# Side-chain replacements in a nanobody against an AbiEii toxin

The target was AbiEii, the nucleotidyl transferase toxin of a type IV toxin-antitoxin system from Microbacteriaceae. The site spanned several loops and adjoining helices, with a mixture of acidic, polar and hydrophobic side chains.

Target sequence: MTILGADDEGKLRALLDSLGYDLEPSILIGGWATNARVGGEISHDIDLIITEQSLRQRLPERLTEYSENALHSGGKKARGNADGVHVDAYFPHESKLGNKLRLDVAVLTNYVDPNFKVEGWFMLTLDAHIATKIAALIDRHSTEKGKKDARELVALIDKGGDAEKVIEVLIAASDGPKEDVVVYIRTMFELLPKLAGLNQKQRRHYADLAREWSEEARRQTGGFETQHQEPTLPPSPATPPVSGTKARRNGSSRR

Starting nanobody: QVQLQESGGGLVQPGGSLRLSCAASGRTFRVSIMGWFRQAPGKGREFVASIEPVTGVTDYTDSVKGRFTISRDNAKNTMYLQMNNLKPEDTATYYCARISPYRDPRPVESVDHWGQGTQVTVSS

Modelled complex:
């Protein structure tokens, strides 16, 4: 059971800062990396990428209940506990983020933000972090965690998410065909309005973003592959399909 | 803030060897793609080699493959370029570079910090 409440948040942040210094120059990911950029919801776990072998060797000394476990994506991660908080550590060459859209952690280490460091933590760039949250959403969209992922994605995209940069990261880090990135971008924008609870103004804005991001994804993947490939879509959630509305077909003022 | 300081340049005969060093200050070296560029007299800067921060994956321009080896020692915040079998066309000022994310490391536009440069002269 993770720690909750305002007093518990202060302890979580103190723990987070302590780990950051002890594991420098590791990279903070997950919900706390989102919180560092846009505030809002706290995380009940700490997720990180270990950047040096010497730091990996120190993890069993820093964490209790330490183990290294296989991932569904192939490879492994470490899990442990610090002061009652679960800590997941990912390793370049051995870990991927996500189960369906699988992002190579080694590639992600090339996208560290040189201008954004919090205490001892390095961070991925905003756009690389968005890429990791897309992968999380694709896996978990049918759960309550998926709703949190969607809200976080909206906040991160609104902070300044850049289609060109996010898509570059997805193509570079994904272990599947680059053409699948077009499908994952489309899937994300189909999921966001309901899962993040977008109001009408936001839905119009995100409809425009969906077109922009899809066009950029096609540009970077060559575009011609769409008629030849059958992209793998994640299993549909138990959510009924939203009927196409007449407003969507004729509502774009941008054209 | 990063500062980059090259050393190890000099005059050498064709077929000789030199080892360049780049000492970096600041914490971002250990998580940054680093590279070497060079500028021959009257020409623009060109890519020589790059090395990824965590994985150690390297890339080289074709004219130096098999002769030059880039390496890094993250504990010392130092990058190296071992240059073997030097040729007169390798004569240039060599620059240590930190390469920003999102860019192909080869264009000079991808560099967000340059060192001051060190001269390498290969002549009989």
């Amino acid at each position: 059971m993770t720690i909750l409440g305002a007093d518990d948040e202060g302890k979580l942040r103190a723990l987070l800062d302590s780990l950051g210094y002890d594991l420098e120059p590791s990279i903070l990911i997950g919900g706390w990396a989102t919180n560092a950029r846009v505030g809002g919801e706290i995380s009940h776990d700490i997720d990180l990428i270990i950047t040096e072998q010497s730091l990996r060797q120190r993890l069993p000394e820093r964490l209790t209940e330490y183990s290294e476990n296989a991932l569904h994506s192939g490879g492994k991660k470490a899990r442990g506990n610090a002061d009652g908080v679960h800590v997941d550590a990912y390793f370049p060459h051995e870990s991927k983020l996500g189960n369906k859209l699988r992002l190579d952690v080694a590639v992600l280490t090339n996208y560290v933000d040189p201008n954004f460091k919090v205490e001892g933590w390095f961070m991925l760039t905003l756009d690389a972090h968005i890429a990791t949250k897309i992968a999380a959403l694709i896996d978990r969209h049918s759960t309550e965690k998926g709703k949190k992922d969607a809200r976080e994605l909206v906040a991160l995209i609104d902070k300044g998410g850049d289609a060109e940069k996010v898509i570059e990261v997805l193509i570079a880090a994904s272990d599947g065909p680059k053409e699948d990135v077009v499908v994952y971008i489309r899937t994300m924008f189909e999921l966001l309005p309901k899962l993040a609870g977008l109001n009408q103004k936001q839905r119009r804005h995100y409809a425009d973003l969906a077109r922009e991001w899809s066009e950029e994804a096609r540009r970077q993947t060559g575009g011609f592959e769409t008629q030849h490939q059958e992209p793998t879509l994640p299993p549909s959630p138990a959510t009924p399909p939203v009927s196409g509305t007449k407003a969507r077909r004729n509502g774009s003022s941008r054209r | 803030q990063v500062q980059l300081q090259e050393s190890g340049g000099g005059l050498v005969q064709p077929g000789g060897s030199l080892r360049l060093s780049c000492a970096a200050s600041g914490r971002t070296f250990r998580v940054s793609i680093m590279g070497w560029f060079r500028q021959a007299p009257g020409k623009g800067r060109e890519f020589v080699a790059s090395i990824e921060p965590v994985t150690g994956v390297t890339d080289y321009t074709d004219s130096v493959k098999g002769r030059f080896t880039i390496s890094r020692d993250n504990a010392k915040n130092t990058m190296y370029l071992q240059m073997n079998n030097l040729k007169p066309e390798d004569t240039a000022t060599y620059y240590c570079a930190r390469i920003s994310p999102y860019r192909d490391p080869r264009p000079v536009e991808s560099v967000d910090h340059w060192g001051q440069g060190t001269q390498v002269t290969v002549s009989s």

All structures and binding outcomes here were predicted by computation, and none came from an assay. Numbering is sequential along each chain and follows no antibody scheme. Each replacement was made in the running best, initially the starting nanobody, and compared with it.

## Trial 1: S100V

With S100V, binding was expected to increase. Neither serine nor valine at this CDR3 position made a lasting contact with the target, so the contacts did not explain the gain. The β-branched valine may have steadied the loop. S100V was carried forward.

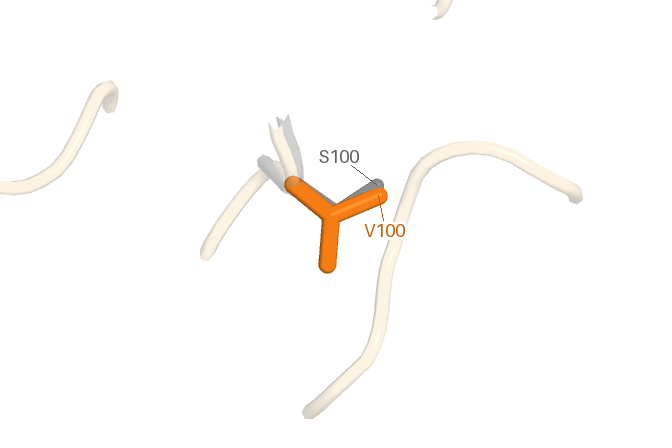
S100V, with the old side chain gray and the new one orange; target residues, blue in close-ups, were too distant to be drawn. Only one of the repeated predictions is pictured each time, with dashes for its possible hydrogen bonds; the description keeps to bonds found in a majority of the models.

## Trial 2: I33L

Predicted affinity for I33L went down. In CDR1, I33 had rested against target N110, whereas leucine held no steady contact and the binder shifted. Since the two residues are isomers, the fit probably depended on where the side chain branched. I33 stayed.

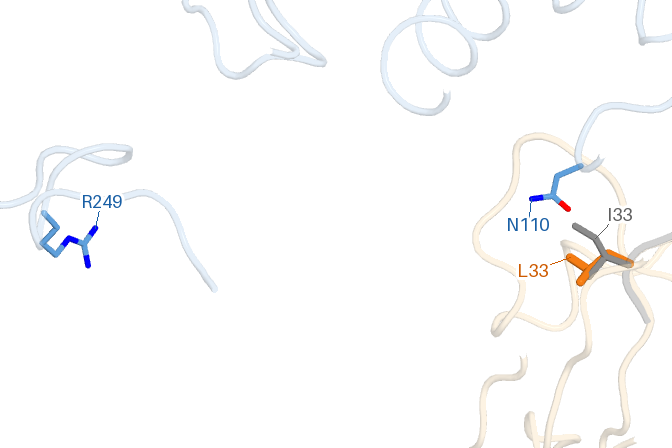
I33L with target N110 and R249.

## Trial 3: Y102W

Y102W was tried, and modelled binding dropped sharply. This CDR3 tyrosine had packed against target Y111, T125, K165, E168 and V169, with hydrogen bonds to T125 and the backbone of A128. The tryptophan variant could not be placed reliably. Its larger ring, lacking the hydroxyl, probably suited neither the space nor those polar partners, and it was discarded.

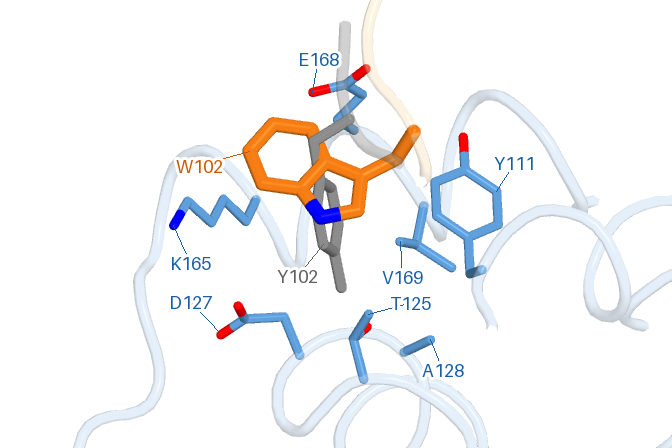
Y102W with target Y111, T125, A128, K165, E168 and V169.

## Trial 4: Y102F

As a result of Y102F, computed affinity decreased greatly. Phenylalanine preserved the ring and removed only the hydroxyl, yet no convincing binding mode emerged. This suggested that the hydrogen bonds to target T125 and A128 mattered, and that aromatic packing alone was insufficient. Y102 was retained.

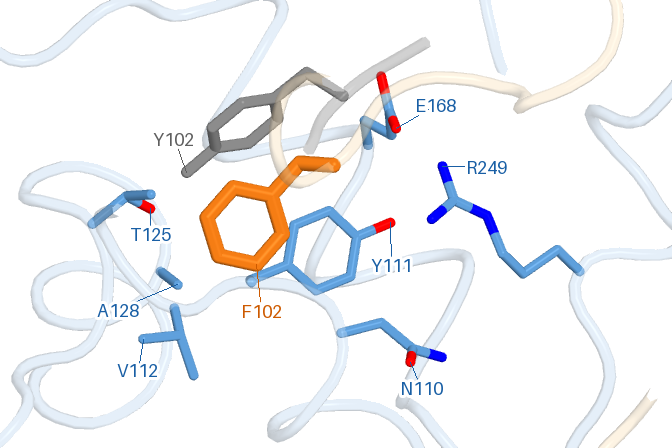
Y102F laid onto the earlier design's pose, with target Y111, T125, A128 and E168.

## Trial 5: R98V

The R98V interface was predicted to be far worse than that of the running best. R98, at the base of CDR3, had only grazed target P114, but with valine the binder's placement became uncertain. So light a contact hardly explained the loss; the arginine may also have supported the loop's shape. It was kept.

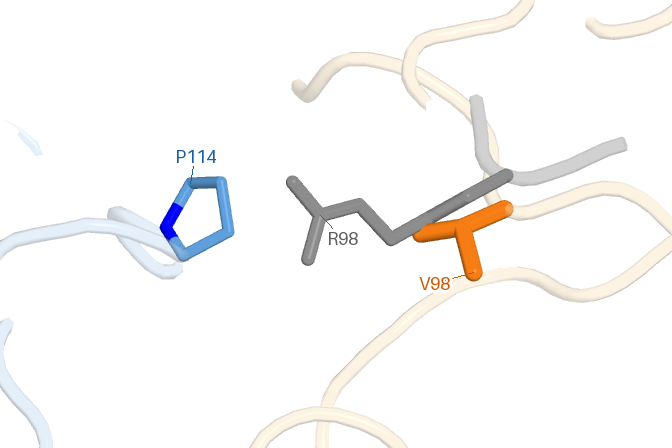
R98V with target P114.

## Trial 6: R30Y

Once R30Y was introduced, binding was expected to decrease. In CDR1, R30 had lain against target P25 and formed a salt bridge with target E52. Tyrosine kept the proline contact but could not supply the charge, and binder V31 also lost its contact with P25. The missing ion pair was a plausible cause, and R30 stayed.

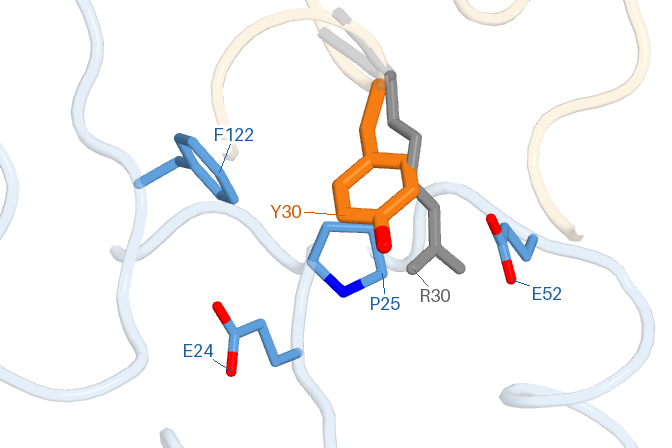
R30Y with target E24, P25, E52 and F122.

## Trial 7: D112Y

Predicted affinity for D112Y fell steeply. Binder D112, in CDR3, had merely brushed target P114, and the tyrosine variant had no dependable pose. The contacts offered little explanation, although the small acidic side chain may have helped organize the nanobody's own loop. The replacement was dropped.

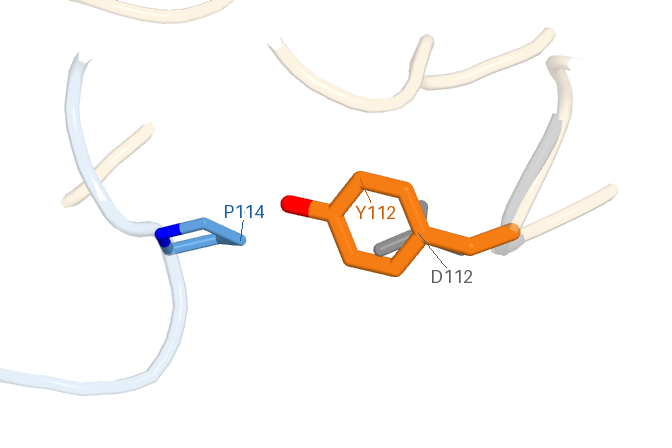
D112Y laid onto the earlier design's pose, with target P114.

## Trial 8: R27Y

When R27Y was tried, modelled binding dropped heavily. R27 in CDR1 had both packed against target E24 and formed a salt bridge with it; with tyrosine, the complex could not be modelled confidently. A neutral ring was presumably a poor partner for that carboxylate. R27 remained.

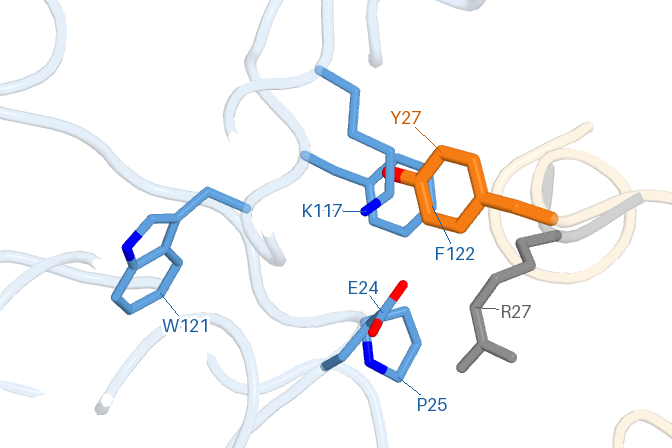
R27Y laid onto the earlier design's pose, with target E24, P25, K117, W121 and F122.

## Trial 9: T28W

T28W increased the computed affinity. The CDR1 threonine had scarcely reached target P114 and F122, whereas tryptophan packed against F122. The binder shifted, and its R98 now lay against target P114 and hydrogen-bonded to N115. In exchange, binder R27 lost its salt bridge to target E24, and binder V31 its contact with target P25.

The broad indole plausibly suited the phenylalanine, though the gain could also have come from the new R98 contacts. The running best became S100V+T28W.

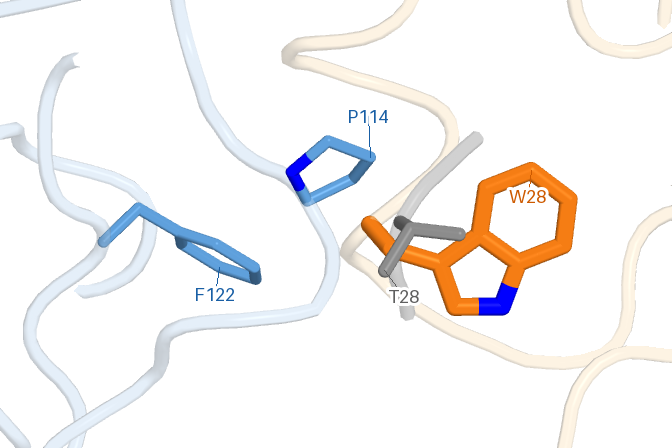
T28W with target P114 and F122.

## Trial 10: D112R

The predicted interface for D112R was much poorer than that of the running best. Binder D112 had by now been in faint contact with target N115, and reversing its charge left no trustworthy pose. Both tyrosine and arginine added bulk and removed the carboxylate, so their results fitted a structural role that the target contacts did not reveal. D112 stayed.

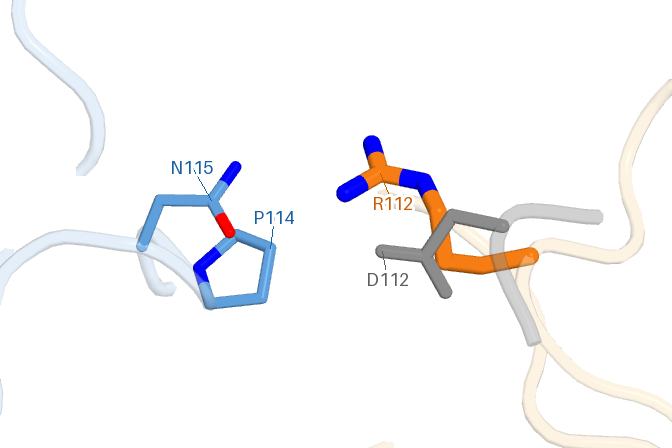
D112R with target P114 and N115.

## Trial 11: P107L

With P107L in place, binding was expected to increase. Neither residue at this CDR3 position engaged the target steadily, but the pose moved and binder P101 lost its contact with target T125. Those changes did not account for the gain; removing proline's backbone constraint may have let the loop settle differently. The running best became S100V+T28W+P107L.

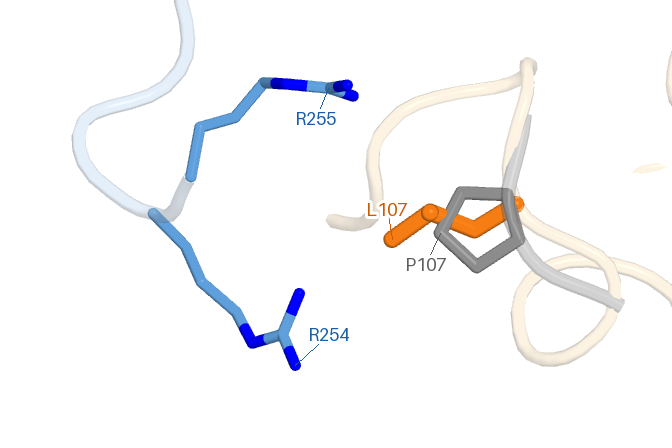
P107L with target R254 and R255.

## Trial 12: D104N

Predicted affinity for D104N stayed about the same. Neither aspartate nor its neutral amide counterpart made a persistent target contact from this part of CDR3, so the negative charge appeared dispensable. The replacement was not adopted.

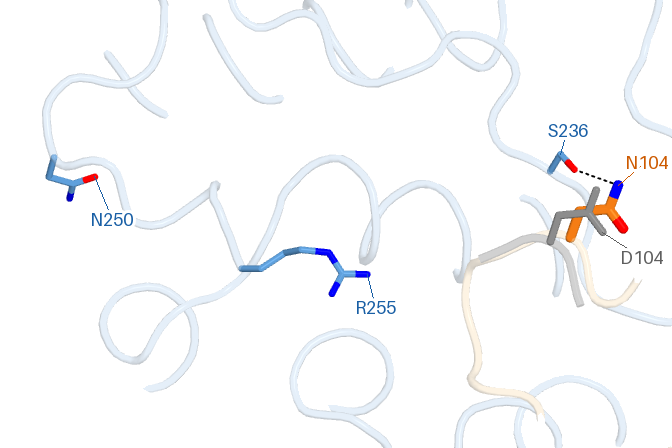
D104N with target S236, N250 and R255.

## Trial 13: D104R

D104R was tried, and modelled binding held roughly steady. Like aspartate, the longer, positive arginine found no stable partner on the target. The same charge reversal had been very costly at binder position 112, so two aspartates in one loop apparently had quite different roles. D104 was kept.

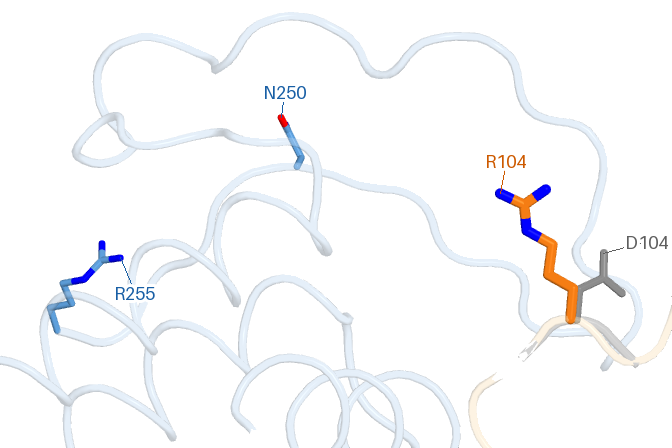
D104R with target N250 and R255.

## Trial 14: T58Y

After T58Y, computed affinity was essentially unchanged. T58 in CDR2 had no regular target contact, while tyrosine reached A247 near the target's C-terminus in a shifted pose. That stretch looked flexible from its sequence, which might explain why touching it brought no benefit. T58 remained.

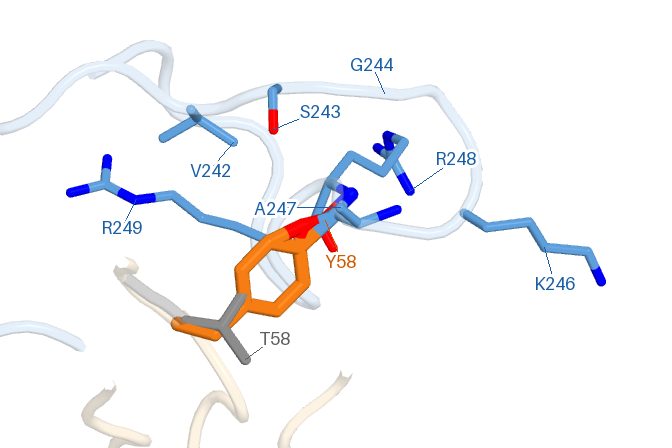
T58Y, with the old binder laid onto the new pose, near target K246, A247, R248 and R249.

## Trial 15: V57Y

The V57Y interface was predicted to be about equal to that of the running best. Neither side chain at this CDR2 position held on to the target. The binder moved and its Y102 lost contact with target E168, at no evident cost. The replacement was not carried forward.

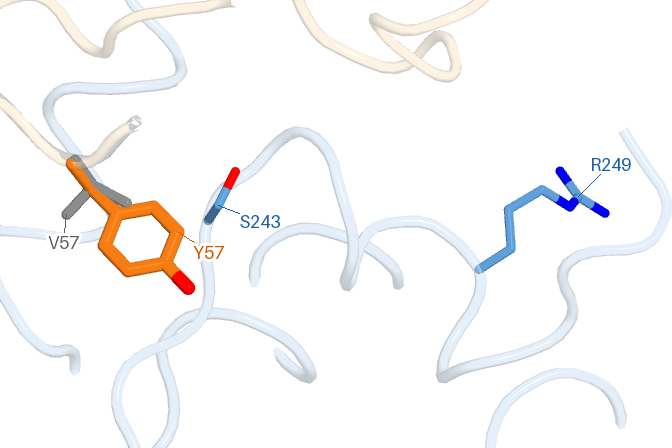
V57Y with target S243 and R249.

## Trial 16: V54E

With V54E, binding was expected to decrease severely. V54 in CDR2 had nestled against target T51, P92 and T109, and the glutamate variant could not be positioned with confidence. The proline ring and threonine methyl groups probably favored a compact hydrophobic partner and offered little compensation for desolvating a carboxylate. V54 stayed.

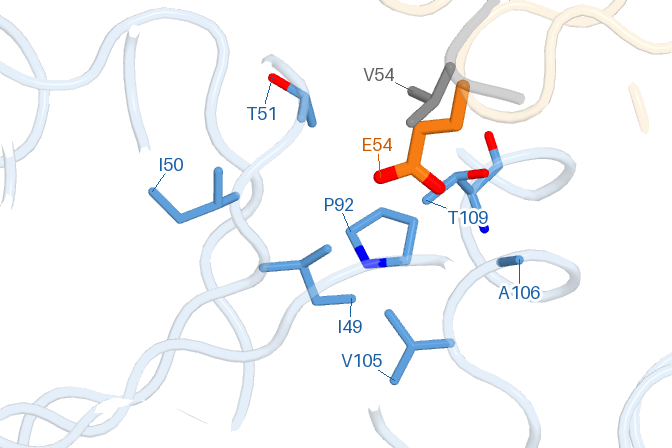
V54E laid onto the earlier design's pose, with target T51, P92, A106 and T109.

## Trial 17: L107G

Predicted affinity for L107G remained about level. Glycine, like leucine, made no sustained target contact, and binder Y102 lost its packing against target E168. Since the leucine side chain was dispensable, the earlier gain here more likely came from removing proline. L107 was retained.

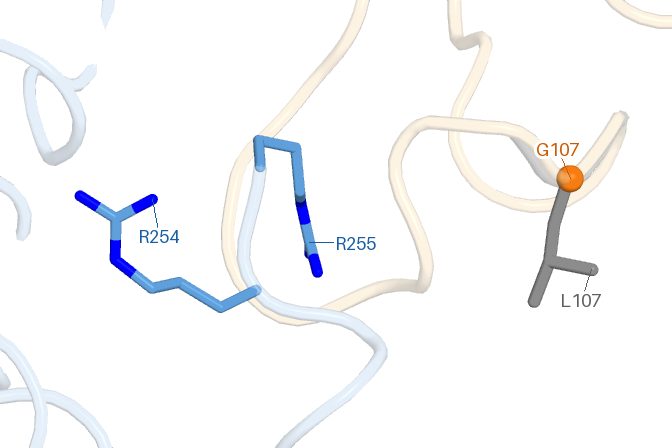
L107G with target R254 and R255.

## The overall best: S100V+T28W+P107L

The best design carried S100V+T28W+P107L and was predicted to bind far better than the starting nanobody, with a confidently modelled interface. Of its three new side chains, only W28 contacted the target steadily. The salt bridge between binder R27 and target E24, lost with T28W, was present again in this model.

Final sequence: QVQLQESGGGLVQPGGSLRLSCAASGRWFRVSIMGWFRQAPGKGREFVASIEPVTGVTDYTDSVKGRFTISRDNAKNTMYLQMNNLKPEDTATYYCARIVPYRDPRLVESVDHWGQGTQVTVSS

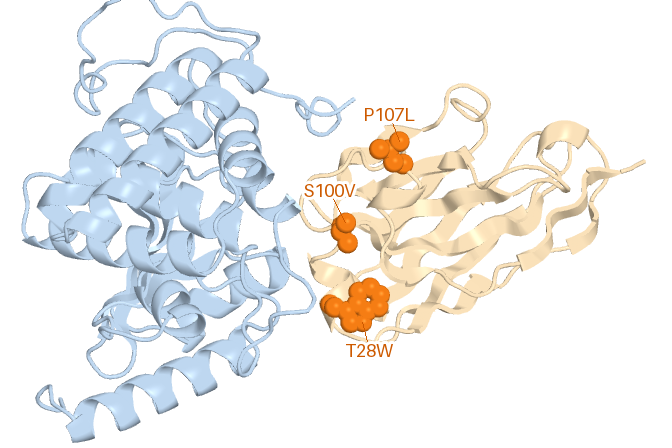
The whole final complex, with the target pale blue, the binder pale orange and the side chains that differ from the start as orange spheres.

## What this target wants from a binder

In CDR3, the predictions favored tyrosine at 102, with its ring against target Y111 and neighboring residues and hydrogen bonds to T125 and the A128 backbone. They also favored arginine at 98, beside target P114 and N115. In CDR1 they favored arginines at 27 and 30 for target E24 and E52, a large aromatic at 28 for target F122, and isoleucine at 33 for target N110. In CDR2, a small hydrophobic residue at 54 suited the patch around target P92. Binder V31, E52, T55 and P101 completed the interface but were never varied.

Away from close contact, the predictions favored valine at binder position 100, aspartate at 112, and leucine or glycine over proline at 107. Positions 57, 58 and 104 tolerated what was tried without benefit. The changes to avoid, on these predictions, were removing the interface arginines, exchanging Y102 for another aromatic, swapping I33 for leucine, putting an acid at 54, and treating D112 as expendable because it hardly touched the target.